# Side-chain swaps in a minibinder against an Aquirufa DUF4440 protein

A tryptophan offers its broad indole ring from a strand of the target, a DUF4440 domain-containing protein from Aquirufa. Around it, strands and loops present a mix of hydrophobic and polar side chains to a helical minibinder of 63 residues. All structures and binding effects here are calculated estimates, and only experiments could confirm them.

Target sequence: MRNGFYLSLLFILLGLSDLHAQTPLDSLHQPIIRFFDGFSQLNTALFRQNTTPDFILLEAGMIWNIDTLVNKVKPNPTIAYERKNSFTFLTSEQKGDVAWVTYWNQAEIHRGDQIRNVRWLESVVLVRQSGRWKIRLMHSTPMPK

Starting binder: MKELLKALIEALKAIMKTLFEAYQEFKKKNGGSPEAEEVKKAYFKTMRILKKVLDALEEAEKQ

Initially, the binder's first helix runs from target Val98, past Trp100 and Leu121, to Pro144, while its second helix meets target Met143 and Pro144. Every swap is made in the binder, and each round is built on and compared with the best design so far.

## Round 1: p.Leu4Gln

The swap p.Leu4Gln, early in the first helix, lowers predicted affinity. Leucine rests against target Val98, whereas the glutamine variant cannot be placed reliably. A polar amide probably suits this hydrophobic spot less well, and leucine stays.

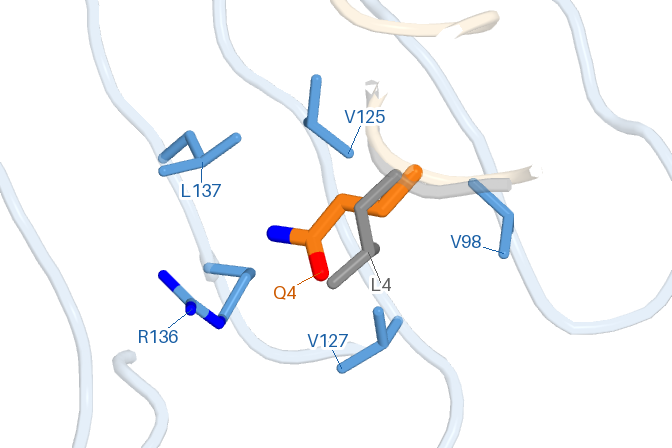
The p.Leu4Gln variant is overlaid on the earlier pose near target Val98 and Val125, with the old side chain gray, the new one orange and target residues blue. Dashes in these pictures mark polar contacts in a single prediction; some don't hold up in repeat predictions, and the text doesn't count them.

## Round 2: p.Glu10Lys and p.Phe26Tyr

Together, p.Glu10Lys and p.Phe26Tyr are favored by the calculation. Lysine lies against target Trp100, as glutamate does. Tyrosine keeps phenylalanine's contact with target Pro144, reaches Lys145, and adds hydrogen bonds to Arg119 and the Pro144 backbone. The added hydroxyl may help, as may a positive charge beside the indole, but their effects cannot be separated. Both first-helix swaps are carried forward.

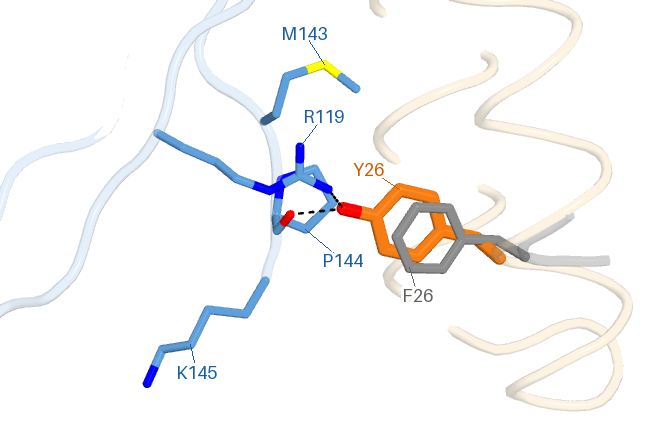
The p.Phe26Tyr swap is shown with target Arg119, Met143, Pro144 and Lys145.

## Round 3: p.Leu4Asp and p.Tyr26Leu

Combining p.Leu4Asp with p.Tyr26Leu makes predicted affinity far lower, and no dependable binding mode emerges. Aspartate puts a charge where leucine meets target Val98 and Arg136, while leucine at binder position 26 lacks tyrosine's ring and hydroxyl. Either change could be responsible, and neither is kept.

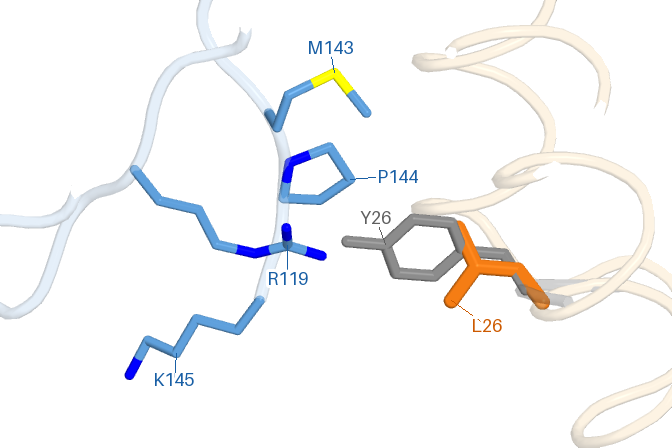
The p.Tyr26Leu swap is overlaid on the earlier pose beside target Arg119 and Pro144.

## Round 4: p.Lys10Glu and p.Ala11Thr

The variant with p.Lys10Glu and p.Ala11Thr underperforms in silico. Binder position 10 still meets target Trp100. Alanine only grazes target Trp100, Thr102 and Ser123, whereas threonine presses against Trp100 and hydrogen-bonds to Ser123. However, binder Leu8 loses target Val125. The branched threonine may displace the helix, or the charge reversal may be costly. Both swaps are dropped.

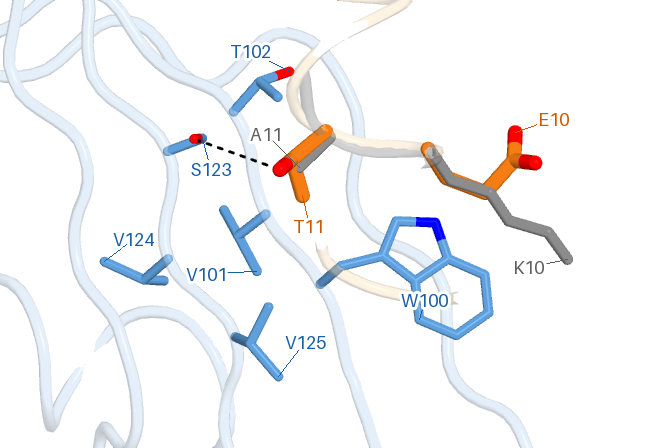
The p.Ala11Thr and p.Lys10Glu swaps appear with target Trp100, Ser123 and Val125.

## Round 5: p.Glu3Asp and p.Ile15Leu

The calculation strongly disfavors p.Glu3Asp with p.Ile15Leu. Binder position 3 is marginal to the interface with either acid. In the middle of the first helix, isoleucine fits against target Thr102, Leu121 and Ser123, while leucine meets Leu121 and His139. This suggests that the position of the branch matters, although the pairing leaves the cause uncertain.

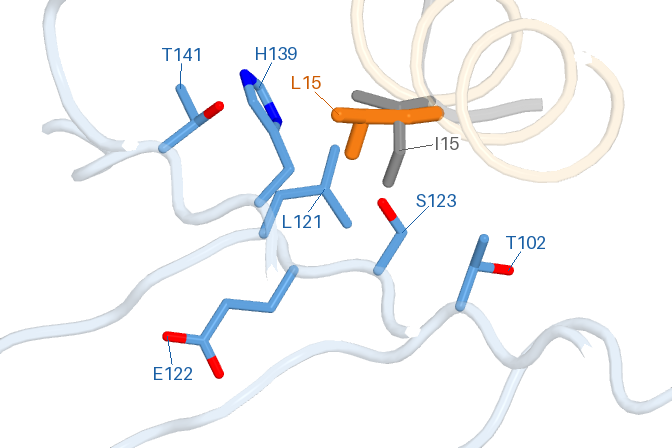
The p.Ile15Leu swap is drawn among target Thr102, Leu121, Ser123 and His139.

## Round 6: p.Glu59Lys

With p.Glu59Lys, late in the second helix, predicted affinity is higher. Neither side chain holds a lasting contact with the target, so contacts do not explain the gain. A change in overall charge is one possible cause. Binder Lys59 joins the best design so far.

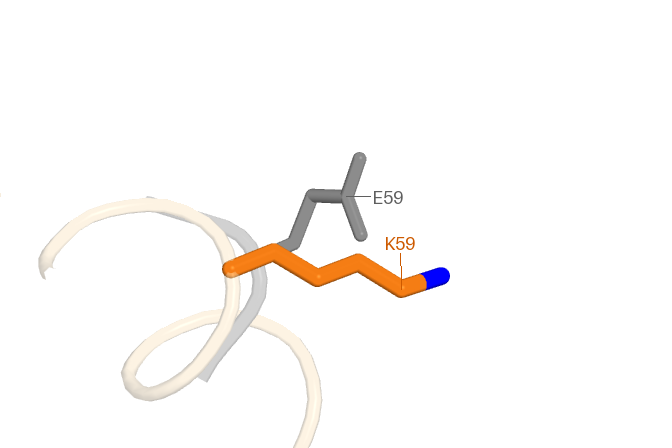
The p.Glu59Lys swap is shown with no target residue near enough to draw.

## Round 7: p.Ala7Tyr

The p.Ala7Tyr variant underperforms by a wide margin in silico. Alanine tucks against target Trp100 and Val125, but tyrosine finds no stable partner. The binder shifts, and its Leu4, Leu8 and Leu12 lose target Val98, Val125 and His139, respectively. The ring appears too large for the space, so alanine remains.

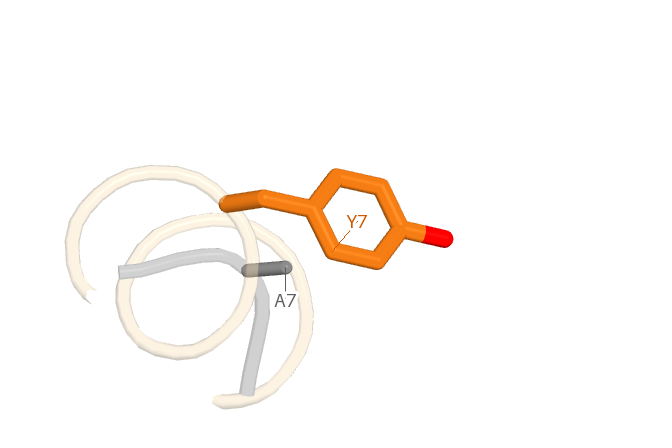
For p.Ala7Tyr, the old binder is overlaid on the new pose, with no target residue close enough to draw.

## Round 8: p.Ile15Val and p.Ala22Ile

Predicted affinity is much lower with p.Ile15Val and p.Ala22Ile, and the binder's placement becomes uncertain. Valine shortens the side chain facing target Thr102, Leu121 and Ser123, while isoleucine adds bulk where alanine skims target Met143. A cavity, crowding or both could account for the loss.

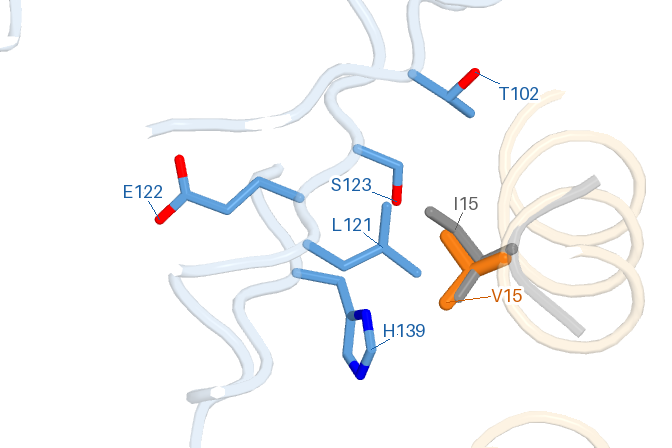
The p.Ile15Val swap appears beside target Thr102, Leu121 and Ser123.

## Round 9: p.Glu38Val

The second-helix swap p.Glu38Val leaves predicted affinity about the same. Glutamate leans on target Pro144, which the shorter valine hardly reaches. That contact seems to contribute little, and glutamate is retained.

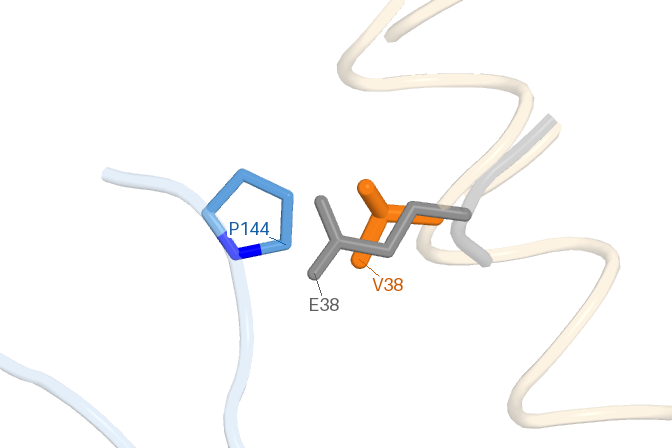
The p.Glu38Val swap is shown next to target Pro144.

## Round 10: p.Ile15Thr

On its own, p.Ile15Thr is disfavored by the calculation. Threonine keeps target Leu121 and forms a hydrogen bond to Ser123, but gives up isoleucine's packing against Thr102 and Ser123. The polar bond apparently does not repay the lost hydrophobic surface, so isoleucine stays.

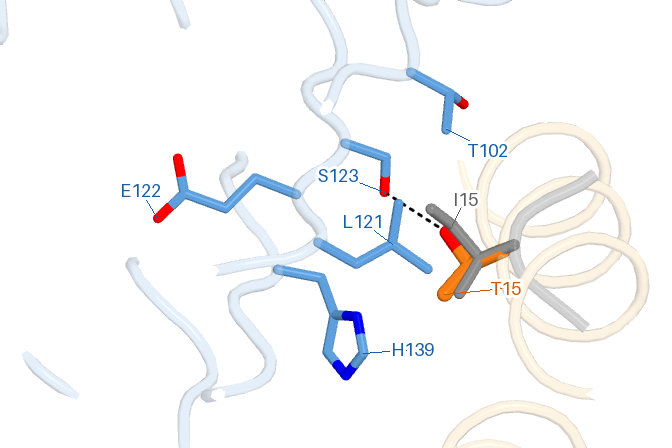
The p.Ile15Thr swap is drawn with target Thr102, Leu121 and Ser123.

## Round 11: p.Leu4Asn and p.Ala7Leu

Paired, p.Leu4Asn and p.Ala7Leu underperform severely in silico, yielding no trustworthy arrangement of the complex. Asparagine replaces a hydrophobic partner of target Val98, and leucine enlarges the residue facing target Trp100 and Val125. Both resemble earlier unfavorable swaps, and either could contribute.

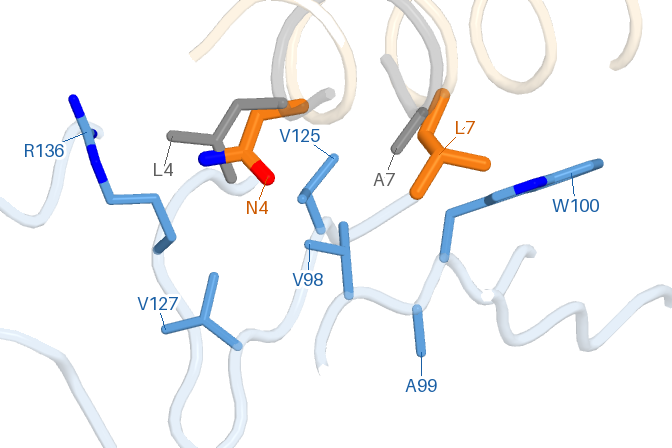
The p.Leu4Asn and p.Ala7Leu swaps appear near target Val98, Trp100, Val125 and Arg136.

## Round 12: p.Tyr26Glu

After p.Tyr26Glu, predicted affinity is essentially unchanged. Tyrosine hydrogen-bonds to target Arg119 and to the backbone of Pro144 and Lys145, whereas glutamate makes no persistent contact. Those bonds may be dispensable, or attraction to the nearby positive side chains may compensate. Tyrosine stays in the best design so far.

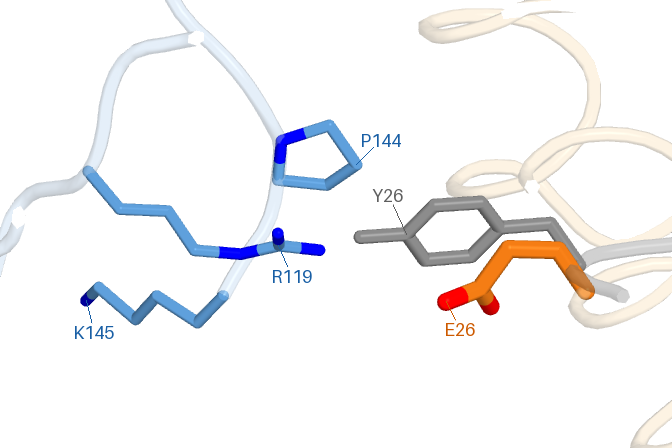
The p.Tyr26Glu swap is shown with target Arg119, Pro144 and Lys145.

## Round 13: p.Tyr26Met

At the same position, p.Tyr26Met is heavily disfavored by the calculation and is not kept. Methionine loses the hydrogen bonds and only brushes target Pro144, although binder Ile15 gains contact with target Glu122. Since glutamate loses those bonds without penalty, their loss alone is an insufficient explanation. This charged edge of the target may prefer a partner with a polar group.

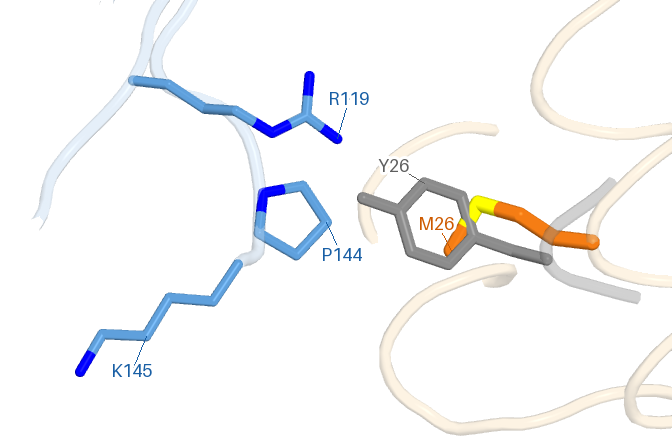
The p.Tyr26Met swap is drawn beside target Arg119, Pro144 and Lys145.

## Round 14: p.Glu35Ser

The second-helix swap p.Glu35Ser makes predicted affinity far higher. Glutamate lies against target Pro144, serine scarcely reaches it, and the binder settles differently. Binder Ala7 trades target Trp100 for Lys95 and Val98, binder Leu8 gains Val98, and binder Leu4 leaves target Val98 and Arg136. Removing a long, charged side chain may let the helices seat better, an indirect benefit. Serine is carried forward.

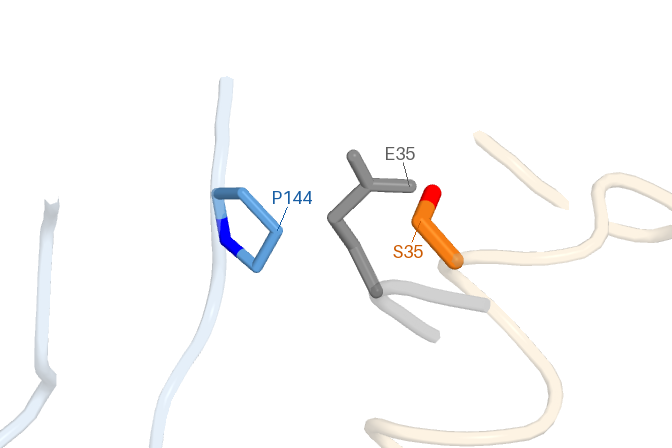
For p.Glu35Ser, the old binder is overlaid on the new pose near target Pro144.

## Round 15: p.Ala7Glu and p.Lys10Glu

The combination of p.Ala7Glu and p.Lys10Glu is strongly disfavored by the calculation. Beforehand, alanine meets target Lys95 and Val98, and lysine meets Trp100; afterward, the binder has no reliable placement. Added bulk or negative charge near target Asp97 could be the cause.

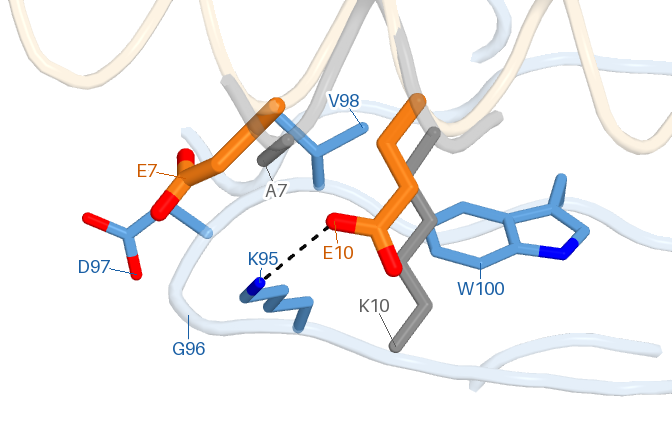
The p.Ala7Glu and p.Lys10Glu swaps appear with target Lys95, Asp97, Val98 and Trp100.

## Round 16: p.Lys45Gln and p.Thr46Tyr

With p.Lys45Gln and p.Thr46Tyr in the second helix, predicted affinity is much lower. Lysine only skirts target Ala60 and Gly61, but threonine nestles against target Leu58 and His139 and hydrogen-bonds to the Gly61 backbone. The variant cannot be positioned with confidence. Crowding by tyrosine is plausible, though that swap is not tested alone.

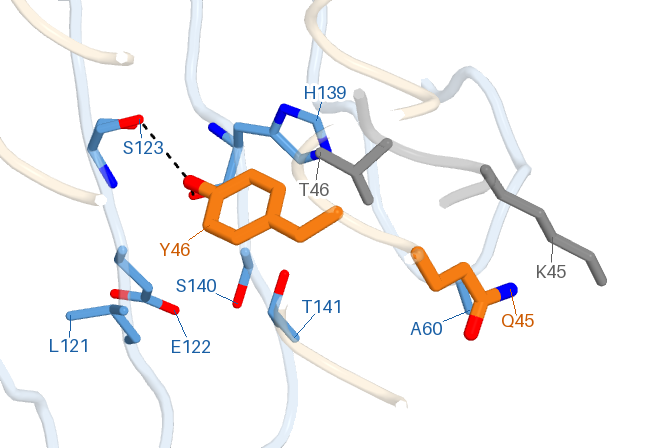
The p.Thr46Tyr and p.Lys45Gln swaps are shown near target Ala60, His139 and Thr141.

## Round 17: p.Tyr23Leu

The p.Tyr23Leu variant greatly underperforms in silico. Both side chains make only glancing contact with target Met143, yet binder Thr18 loses its hydrogen bond to target Thr102, and binder Leu19 and Ala22 lose target Thr141 and Trp104, respectively. Tyrosine may brace this stretch of the first helix, and it is retained.

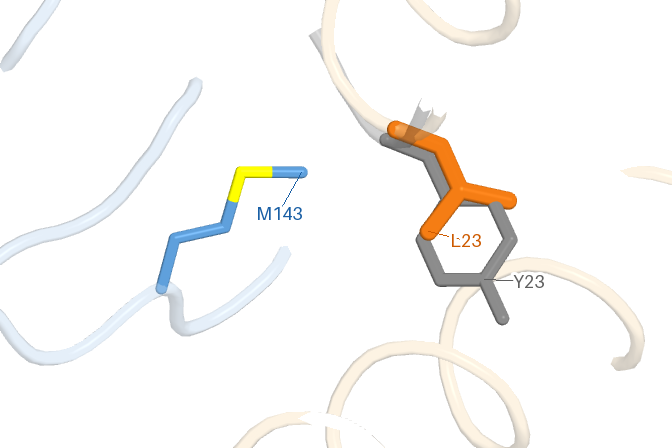
The p.Tyr23Leu swap is drawn next to target Met143.

## Round 18: p.Ala11Met and p.Ala22Leu

Introducing p.Ala11Met and p.Ala22Leu lowers predicted affinity sharply. Binder Ala11 sits against target Trp100 and Val125, and binder Ala22 against target Trp104, Leu121 and Met143. The variant adopts a different pose in which neither replacement keeps hold of the target. The helix probably lies too close to the strands to accommodate both larger side chains.

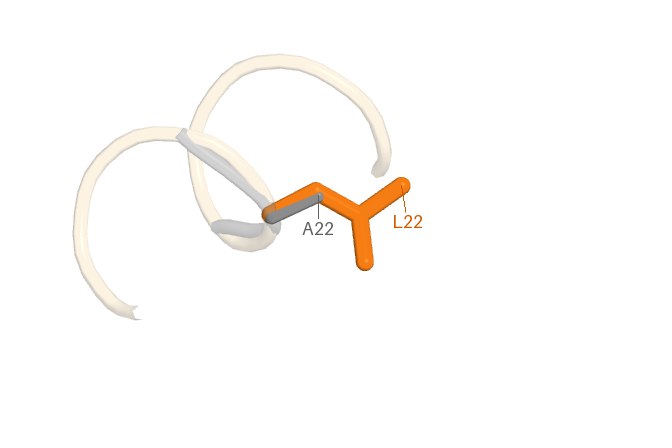
For p.Ala22Leu, the old binder is overlaid on the new pose, with no target residue within drawing range.

## The design with p.Glu10Lys, p.Phe26Tyr, p.Glu35Ser and p.Glu59Lys

The best design overall is that of round 14. It far outperforms the start in silico, and its interface is predicted with confidence.

Final binder: MKELLKALIKALKAIMKTLFEAYQEYKKKNGGSPSAEEVKKAYFKTMRILKKVLDALEKAEKQ

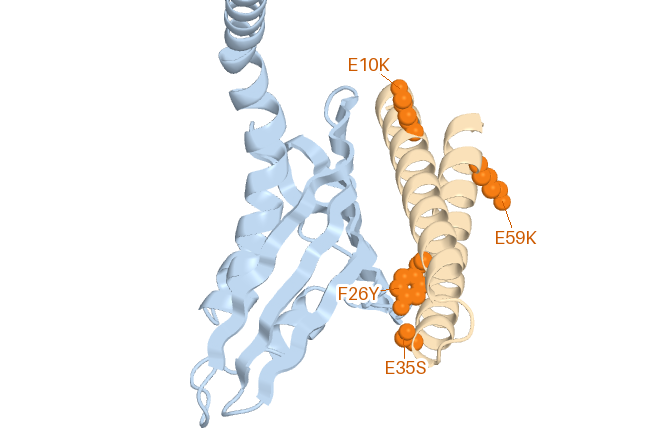
The final complex shows the target in pale blue and the binder in pale orange, with side chains that differ from the start as orange spheres.

The predictions favor a first helix lying close along the target's strands, with small alanines at binder positions 7, 11 and 22; only position 7 is tested alone. Binder Lys10, Ala11, Ala14 and Ile15 gather around target Trp100, with hydrophobic isoleucine preferred at position 15. Binder Leu8 covers target Val98, binder Thr18 hydrogen-bonds to target Thr102, and binder Leu19 meets target Leu121, His139 and Thr141.

Near the target's Met143 and Pro144 loop, the calculation favors tyrosine at binder position 23, tyrosine or glutamate at 26, and small serine at 35. Farther along the second helix, binder Thr46 bonds to the target's Gly61 backbone and joins binder Ile49 and Leu50 around target Leu58.

The changes to avoid, on these predictions, are added bulk at the close-fitting alanines and probably at binder Thr46, methionine at position 26, and polar replacements for binder Ile15 or, at least in the earlier pose, Leu4. A new hydrogen bond to target Ser123 does not by itself raise predicted affinity when packing is lost alongside it.